Designing a minibinder against 7,8-dihydroneopterin aldolase

The target is 7,8-dihydroneopterin aldolase from Alphaproteobacteria, an enzyme of folate biosynthesis. Its site is a largely helical surface, flanked by loops, where hydrophobic side chains lie among charged ones.

Target sequence: MYRIFVRDLVLFVEVGVYESEKNRQQRIRLNIELDCEDTIAAAQDRIRGVVCYFSVVERIRAMLAEGHINLIETVADRAALLCLEDTRVHEARVTVEKLDVLDDAASVGVTVSRRR

Starting binder, 82 residues: GKEFAEKAKRLAKEAAKKFGAEIERIFVGIPNVAIQVPLADASDIEKIQQFFKDNGFEIAKVKLLMEDEDGAFFFLMLRKKR

Structure prediction before any mutation:
């Protein structure tokens, strides 16, 4: 197994259950860890032989841009399942944080882990 | 939904036959479809984009991921036309 990660990806998304959160974007931060089947030697230094982090990030951006999601738990779950669509990914761990919720906490968040 | 995803998969198979493209790793997510496209001739990506445009898709993103002596490898993201 090898691990791909995306650290501190900040996105502006429509998320939250309160009426004040609808029809506007807020900052969330994602941390993604993917445990992948070890294809490194077989890949022979070519990107098509490994899981592409650019593809992962862009697919997550597109999913989050579709519309409002009520729960950051749902954001994390959908992002993890989306990562597992690449059959070379064995386990996906996604942490989603709201950065602007509490004055005296840096964030509030959830971590979801999904495995094949 | 399902109809959109099935159309994208069918058209990817048609493009593979028509252009000799080995379209790989079709990711059907909400609301888009992402595919990875290895091509012997990088310029063929324009023909593939036009094929999807002619069949009811918009091109949301195209990115050359790698190019070498064996060819080019692209990321292509599709969206249903509005």
């Amino acid at each position: 197994m090898y691990r791909i990660f995306v650290r501190d990806l900040v996105l502006f998304v429509e998320v939250g259950v309160y009426e004040s959160e609808k029809n506007r974007q807020q900052r969330i931060r994602l941390n993604i860890e993917l445990d992948c089947e070890d294809t490194i030697a077989a890949a022979q230094d070519r990107i098509r032989g490994v899981v592409c982090y650019f593809s992962v990030v862009e697919r997550i951006r597109a999913m989050l841009a579709e519309g409002h999601i009520n729960l950051i738990e749902t954001v994390a779950d959908r992002a993890a399942l989306l990562c597992l669509e690449d059959t070379r990914v064995h386990e996906a761990r996604v942490t989603v944080e709201k950065l602007d919720v509490l004055d005296d906490a840096a964030s509030v968040g959830v971590t979801v882990s999904r495995r094949r | 939904g399902k109809e959109f995803a099935e159309k994208a998969k069918r058209l990817a198979k048609e493009a593979a036959k028509k252009f000799g493209a080995e379209i790989e790793r079709i990711f059907v997510g909400i609301p888009n479809v992402a595919i990875q496209v290895p091509l012997a001739d990088a310029s063929d990506i324009e023909k593939i984009q036009q094929f999807f445009k002619d069949n009811g898709f918009e091109i949301a993103k195209v990115k050359l991921l790698m190019e070498d002596e064996d060819g080019a490898f692209f990321f292509l993201m599709l969206r249903k036309k509005r």

The binder lays a four-stranded sheet across the site. In the middle, its Leu65, Phe73 and Phe75 cover a patch that includes target Ile47, Cys52 and Phe54. To one side, acidic binder residues pair with target Arg46 and Arg48; to the other, a binder loop reaches target Ala62 and Glu66.

All structures and outcomes here are computed predictions, plausible but untested by experiment. Each variant is built on the current lead, initially the starting binder.

1. Judged against the current lead, the R25Q variant's predicted hold on the target is neither firmer nor looser. On the binder's first strand, Arg25 forms a salt bridge with target Asp86 but also lies against the positive target Arg88. Glutamine only grazes both, so the lost attraction and the relieved repulsion may cancel. The change is not kept.

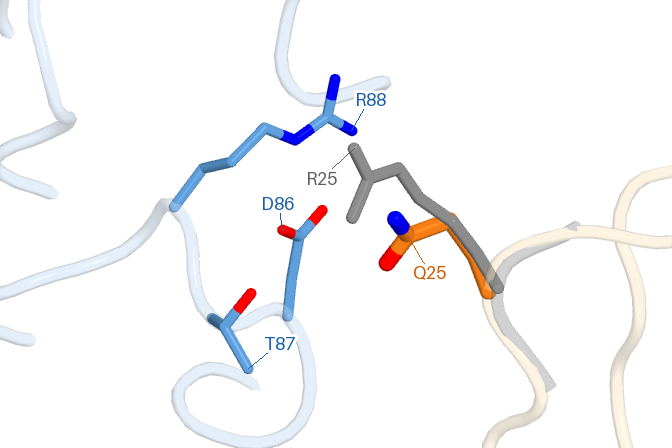
R25Q, with the old side chain in gray, the new one in orange, and target Asp86, Thr87 and Arg88 in blue. These views use one predicted model apiece and draw its polar contacts as dashes; a bond that most other predictions lack is treated as absent in the text.

2. When R25G is applied, modeled binding should persist about unchanged. Glycine gives up the arginine's contacts, while binder Asn32 leaves target Ala62 and, along with binder Arg79, engages target Glu66. These polar contacts may compensate, or the arginine may contribute little overall. The lead stands.

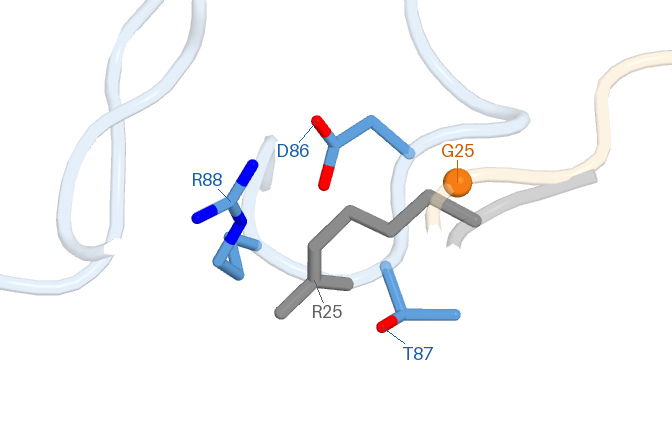
R25G beside target Asp86, Thr87 and Arg88.

3. The modeled complex suggests that K63I greatly loosens binding. Binder Lys63, on the third strand, rests against target Phe54; with isoleucine, the binder cannot be placed reliably. A long, flexible side chain may fit along the ring where a branched one cannot. Lysine stays.

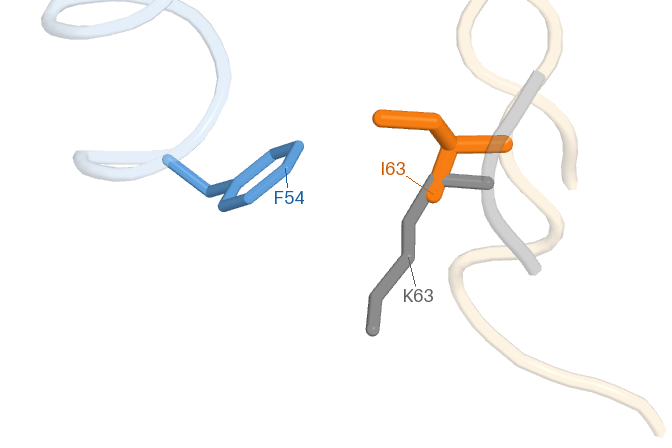
K63I beside target Phe54.

4. E22S+D68P seems to diminish predicted affinity sharply. Binder Glu22, on the first strand, pairs with target Arg48, and binder Asp68, on the third, with target Arg46. The variant lacks both charges and has no dependable binding arrangement. Proline may also distort the strand, but the effects cannot be separated. Both changes are dropped.

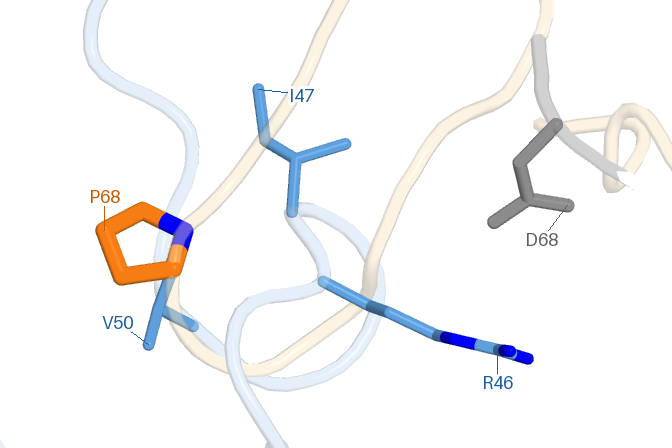
D68P near target Arg46, Ile47 and Val50, with the variant overlaid on the earlier design's pose.

5. Against the target, F27Q+F75N is predicted to make a far worse binder. Binder Phe27, on the first strand, lies against target Arg59, Glu85 and Asp86, while binder Phe75, on the fourth, covers target Phe54, Ser55 and Glu58. With polar amides replacing both rings, no convincing complex emerges, probably because too much packing surface is gone. Neither change is kept.

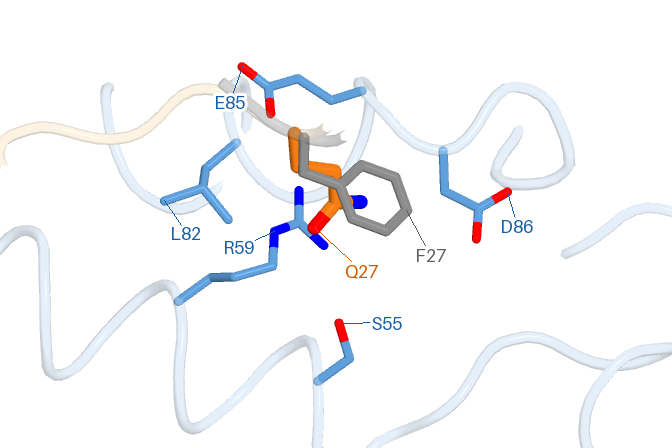
F27Q near target Arg59, Leu82, Glu85 and Asp86, with the variant overlaid on the earlier design's pose.

6. With E24D+V28T, the modeled association seems to improve. On the binder's first strand, the shorter Asp24 keeps the salt bridge to target Arg48 and now also nestles against it. In the following loop, where Val28 only brushes target Glu85, binder Thr28 and Gly29 both make backbone hydrogen bonds to it. Binder Ile30 also meets target Arg59, while binder Asn32 leaves target Ala62. Either change could be responsible, and the pair becomes the current lead.

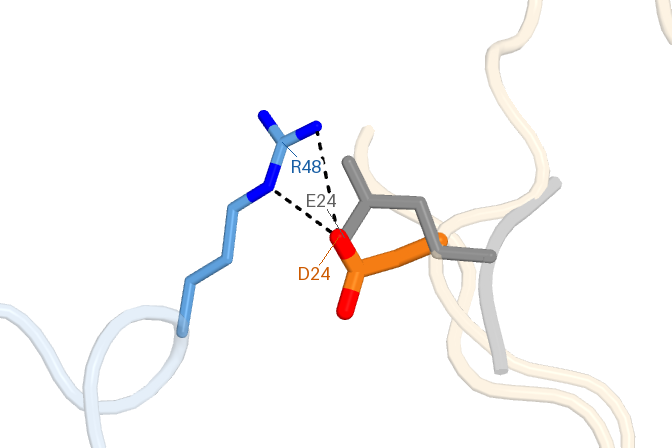
E24D beside target Arg48.

7. The M66D variant's hold on the target is predicted to be firmer than the current lead's. Binder Met66, on the third strand, simply lies against target Arg46 and Ile47. Aspartate still touches Ile47, hydrogen-bonds to its backbone and forms a salt bridge with Arg46, although binder Asp70 loses its own bridge to that arginine. A short carboxylate plausibly suits a spot offering both a positive charge and a backbone amide. M66D is carried forward.

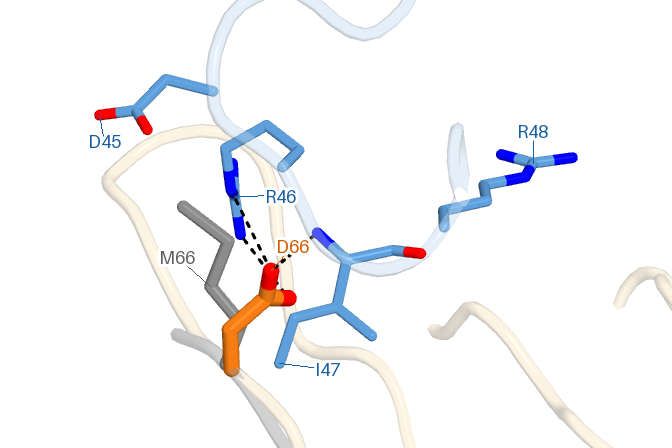
M66D beside target Asp45, Arg46, Ile47 and Arg48.

8. When I35S+Q36M is applied, binding is expected to weaken. On the binder's second strand, Gln36 hydrogen-bonds to target Ser55, whereas methionine only leans on target Cys52 and Ser55. Binder Lys61 also loses its salt bridge to target Glu58. Binder position 35 has no lasting target contact in either form, though serine could weaken the fold's own packing. The pair is discarded.

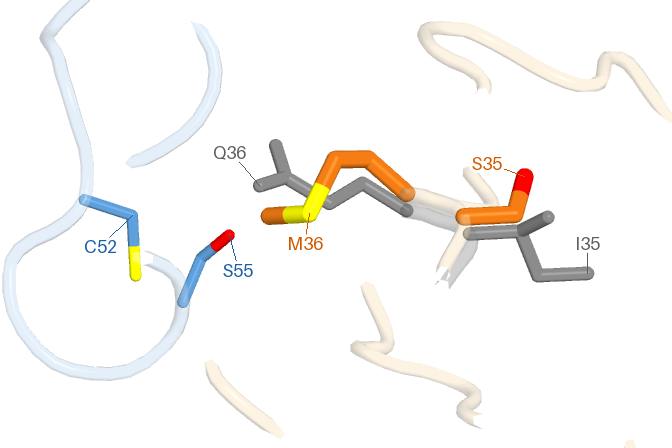
I35S+Q36M with target Cys52 and Ser55.

9. The modeled complex suggests that K13E does not appreciably change binding. Neither side chain at this position in the binder's first helix engages the target, which probably explains why reversing the charge matters little. The lead keeps lysine.

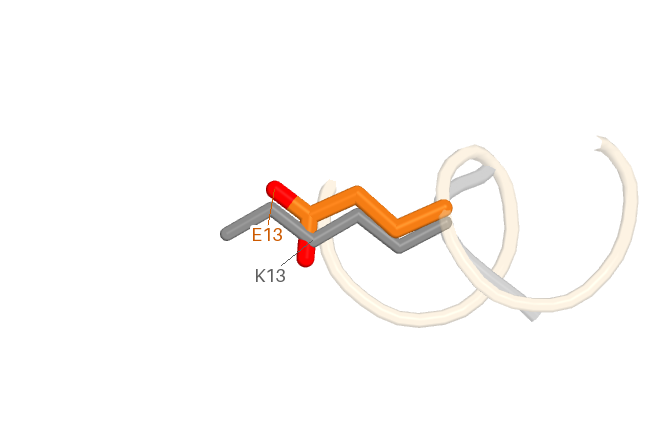
K13E, with no target residue close enough to draw.

10. R25Q+V37E seems to diminish computed affinity. Binder Gln25 loses the arginine's salt bridge to target Asp86 and only skims that region, and binder Pro31 leaves target Ala62. At binder position 37, on the second strand, neither valine nor glutamate makes steady target contact. Since R25Q alone is neutral in the starting binder, the contacts do not clearly explain the decline. Neither change is kept.

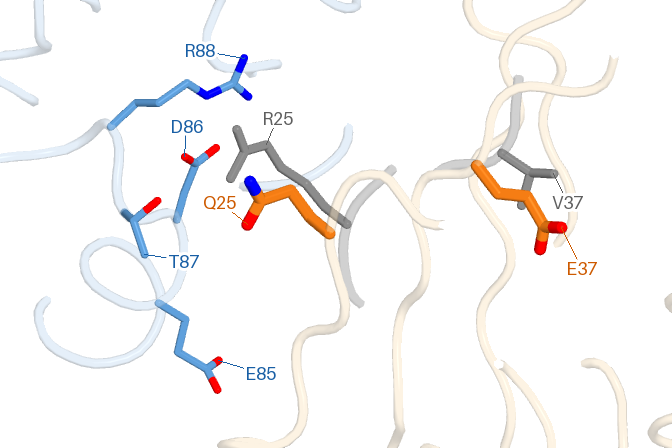
R25Q+V37E with target Glu85, Asp86, Thr87 and Arg88.

11. Against the target, S43K makes for an essentially unchanged binder in the prediction. The position lies in the binder's second helix, and lysine, like serine, finds no steady partner on the target. The lead stands.

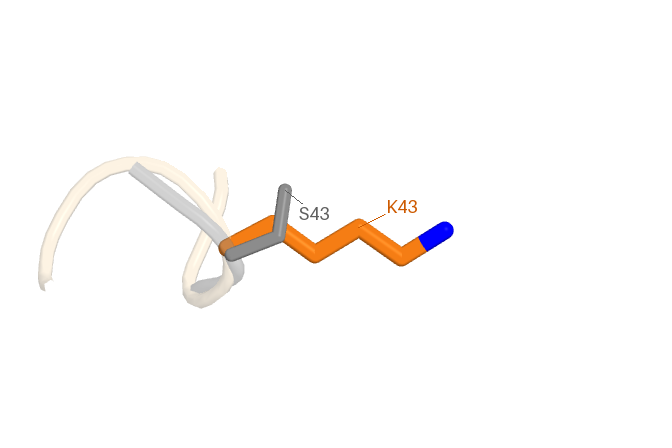
S43K, with no target residue near enough to show.

12. With P38F, the predicted association seems to improve. Proline and phenylalanine, on the binder's second strand, both rest against target Arg48, so the partner is the same. An aromatic ring may offer the arginine a broader face, and removing proline may let the strand adopt more regular geometry. P38F joins the lead.

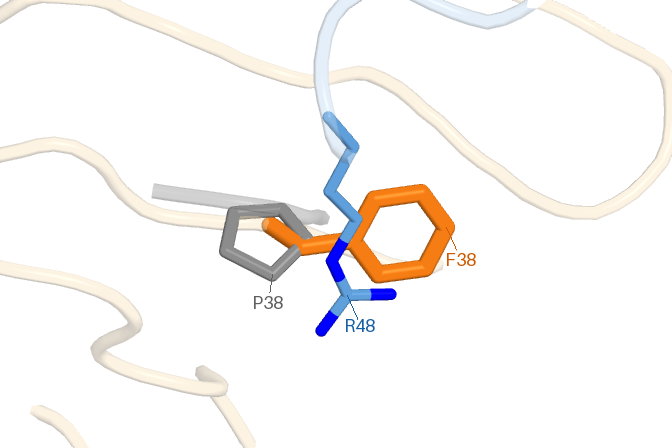
P38F beside target Arg48.

13. Judged against the current lead, the F75L variant's modeled hold is looser. Leucine on the binder's fourth strand still reaches target Phe54, Ser55 and Glu58, but probably fills the space less well than the flat ring. Elsewhere, binder Asp24 stops packing against target Arg48, and binder Asn32 replaces binder Met77 against target Ala62. Phenylalanine stays.

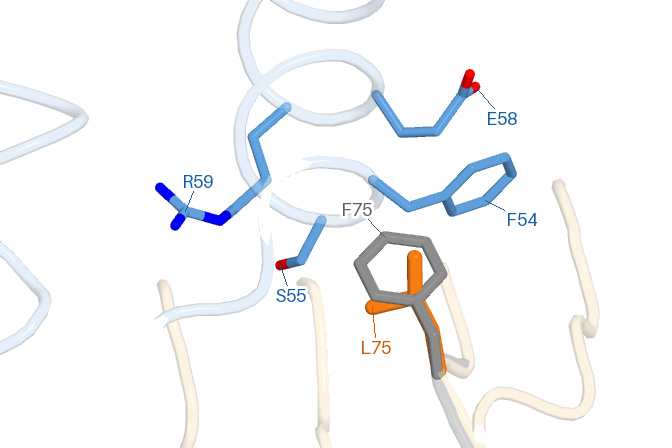
F75L beside target Phe54, Ser55, Glu58 and Arg59.

14. When L11I is applied, binding is expected to remain much the same. This conservative swap in the binder's first helix makes no lasting target contact before or after, and it is not kept.

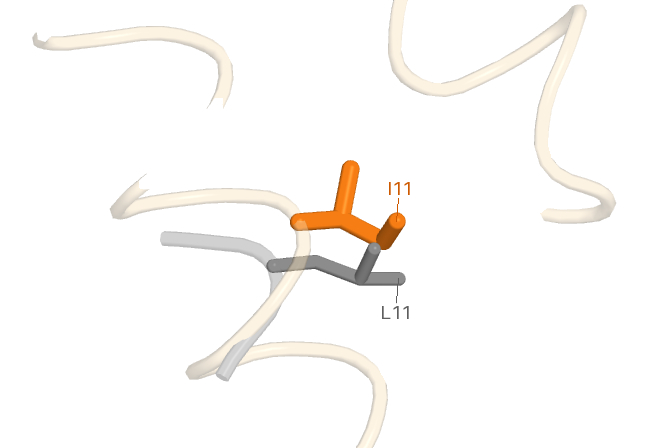
L11I, with no target residue within drawing range.

15. The modeled complex suggests that V37E+A40G tightens binding. Both positions lie on the binder's second strand and start without steady target contact. Gly40 still has none, but Glu37 now hydrogen-bonds to target Ser55. Binder Ile30 spreads onto target Ala62, Met63 and Glu66, while binder Pro31 and Ala34 lose their packing. The same glutamate makes no such bond in variant 10, so its value may depend on its neighbors, and it cannot take sole credit. Both changes enter the lead.

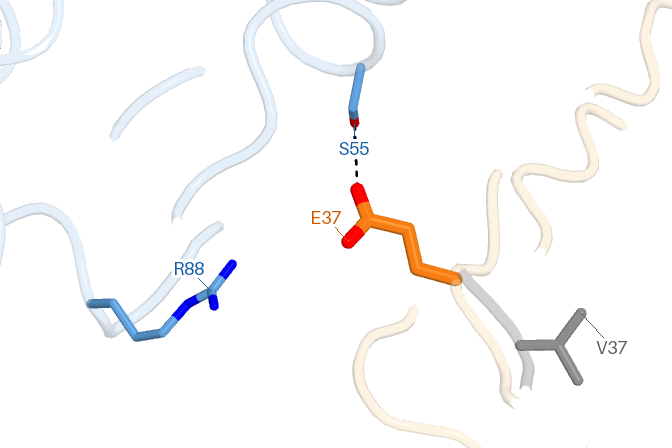
V37E with target Ser55 and Arg88.

16. D24E+I30L seems to diminish predicted affinity. Restored to glutamate, binder position 24 scarcely reaches target Arg48, and binder Glu22 loses its salt bridge there too. In the binder's loop, Leu30 keeps target Ala62, Met63 and Leu82 but loses isoleucine's contacts with target Arg59 and Glu66. New hydrogen bonds from binder Arg25 and Asn32 apparently do not compensate. Shape may matter at either position, since charge and hydrophobicity are preserved. The pair is dropped.

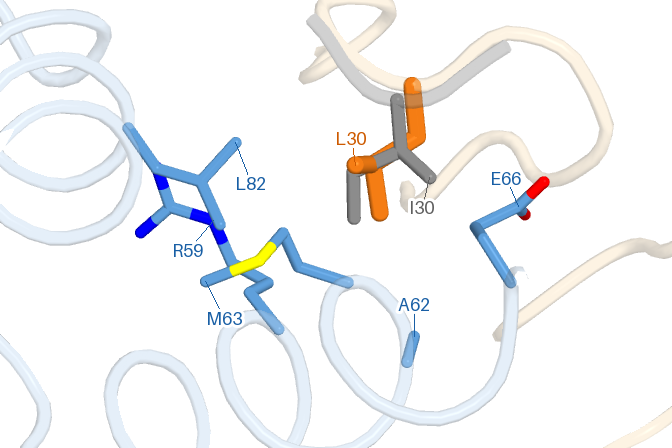
I30L among target Arg59, Ala62, Met63, Glu66 and Leu82.

17. Against the target, F75I is predicted to make a worse binder. Isoleucine keeps the ring's contacts with target Phe54 and Ser55 but misses target Glu58, and binder Arg25 loses its salt bridge to target Asp86. Together with F75L, this suggests that the position needs the ring's size and shape as well as its hydrophobicity. The lead is retained.

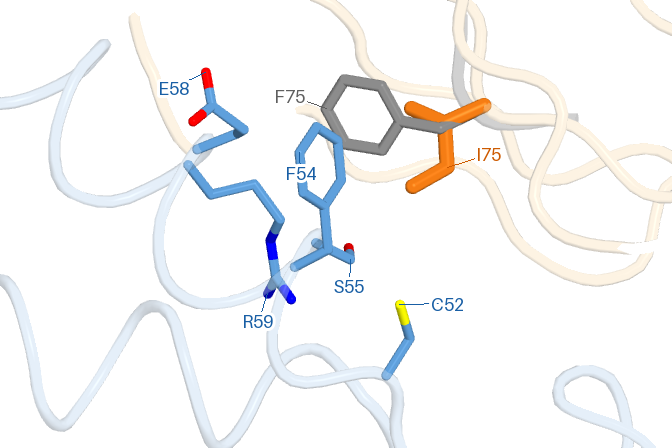
F75I beside target Cys52, Phe54, Ser55, Glu58 and Arg59.

The best design overall is variant 15, which carries E24D+V28T+V37E+P38F+A40G+M66D. It is predicted to bind far better than the starting binder, with a confidently modeled interface.

Final sequence: GKEFAEKAKRLAKEAAKKFGAEIDRIFTGIPNVAIQEFLGDASDIEKIQQFFKDNGFEIAKVKLLDEDEDGAFFFLMLRKKR

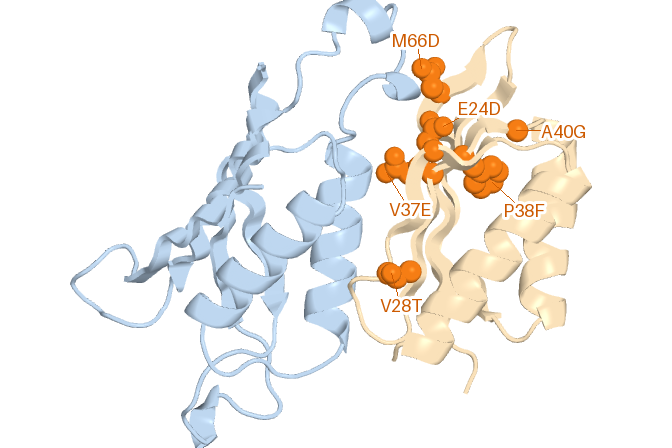
The final complex, with the target in pale blue, the binder in pale orange and side chains that differ from the start as orange spheres.

At the center of this site, the predictions favor broad packing: binder Leu65 and Phe73 over target Ile47, and an aromatic Phe75 and a long Lys63 against target Phe54. Around target Arg46 and Arg48, they favor acids at binder positions 22, 24, 66 and 68, with the clearest evidence for Asp66. Phenylalanine is preferred to proline at binder position 38, although in the final complex it is the neighboring Leu39 that lies against target Arg48.

Across the rest of the site, the favored design sets binder Phe27 against target Arg59, Glu85 and Asp86, bonds the backbone of binder Thr28 and Gly29 to Glu85, and seats binder Ile30 among target Ala62, Met63 and Leu82. It also gives target Ser55 a hydrogen-bonding partner, here binder Glu37.

The helix changes tried away from the interface offer no predicted gain. The predictions argue against leucine or isoleucine at binder position 75 and isoleucine at 63 and, on the evidence of paired changes, against replacing both Phe27 and Phe75 with polar residues or stripping the acids that face the target's arginines.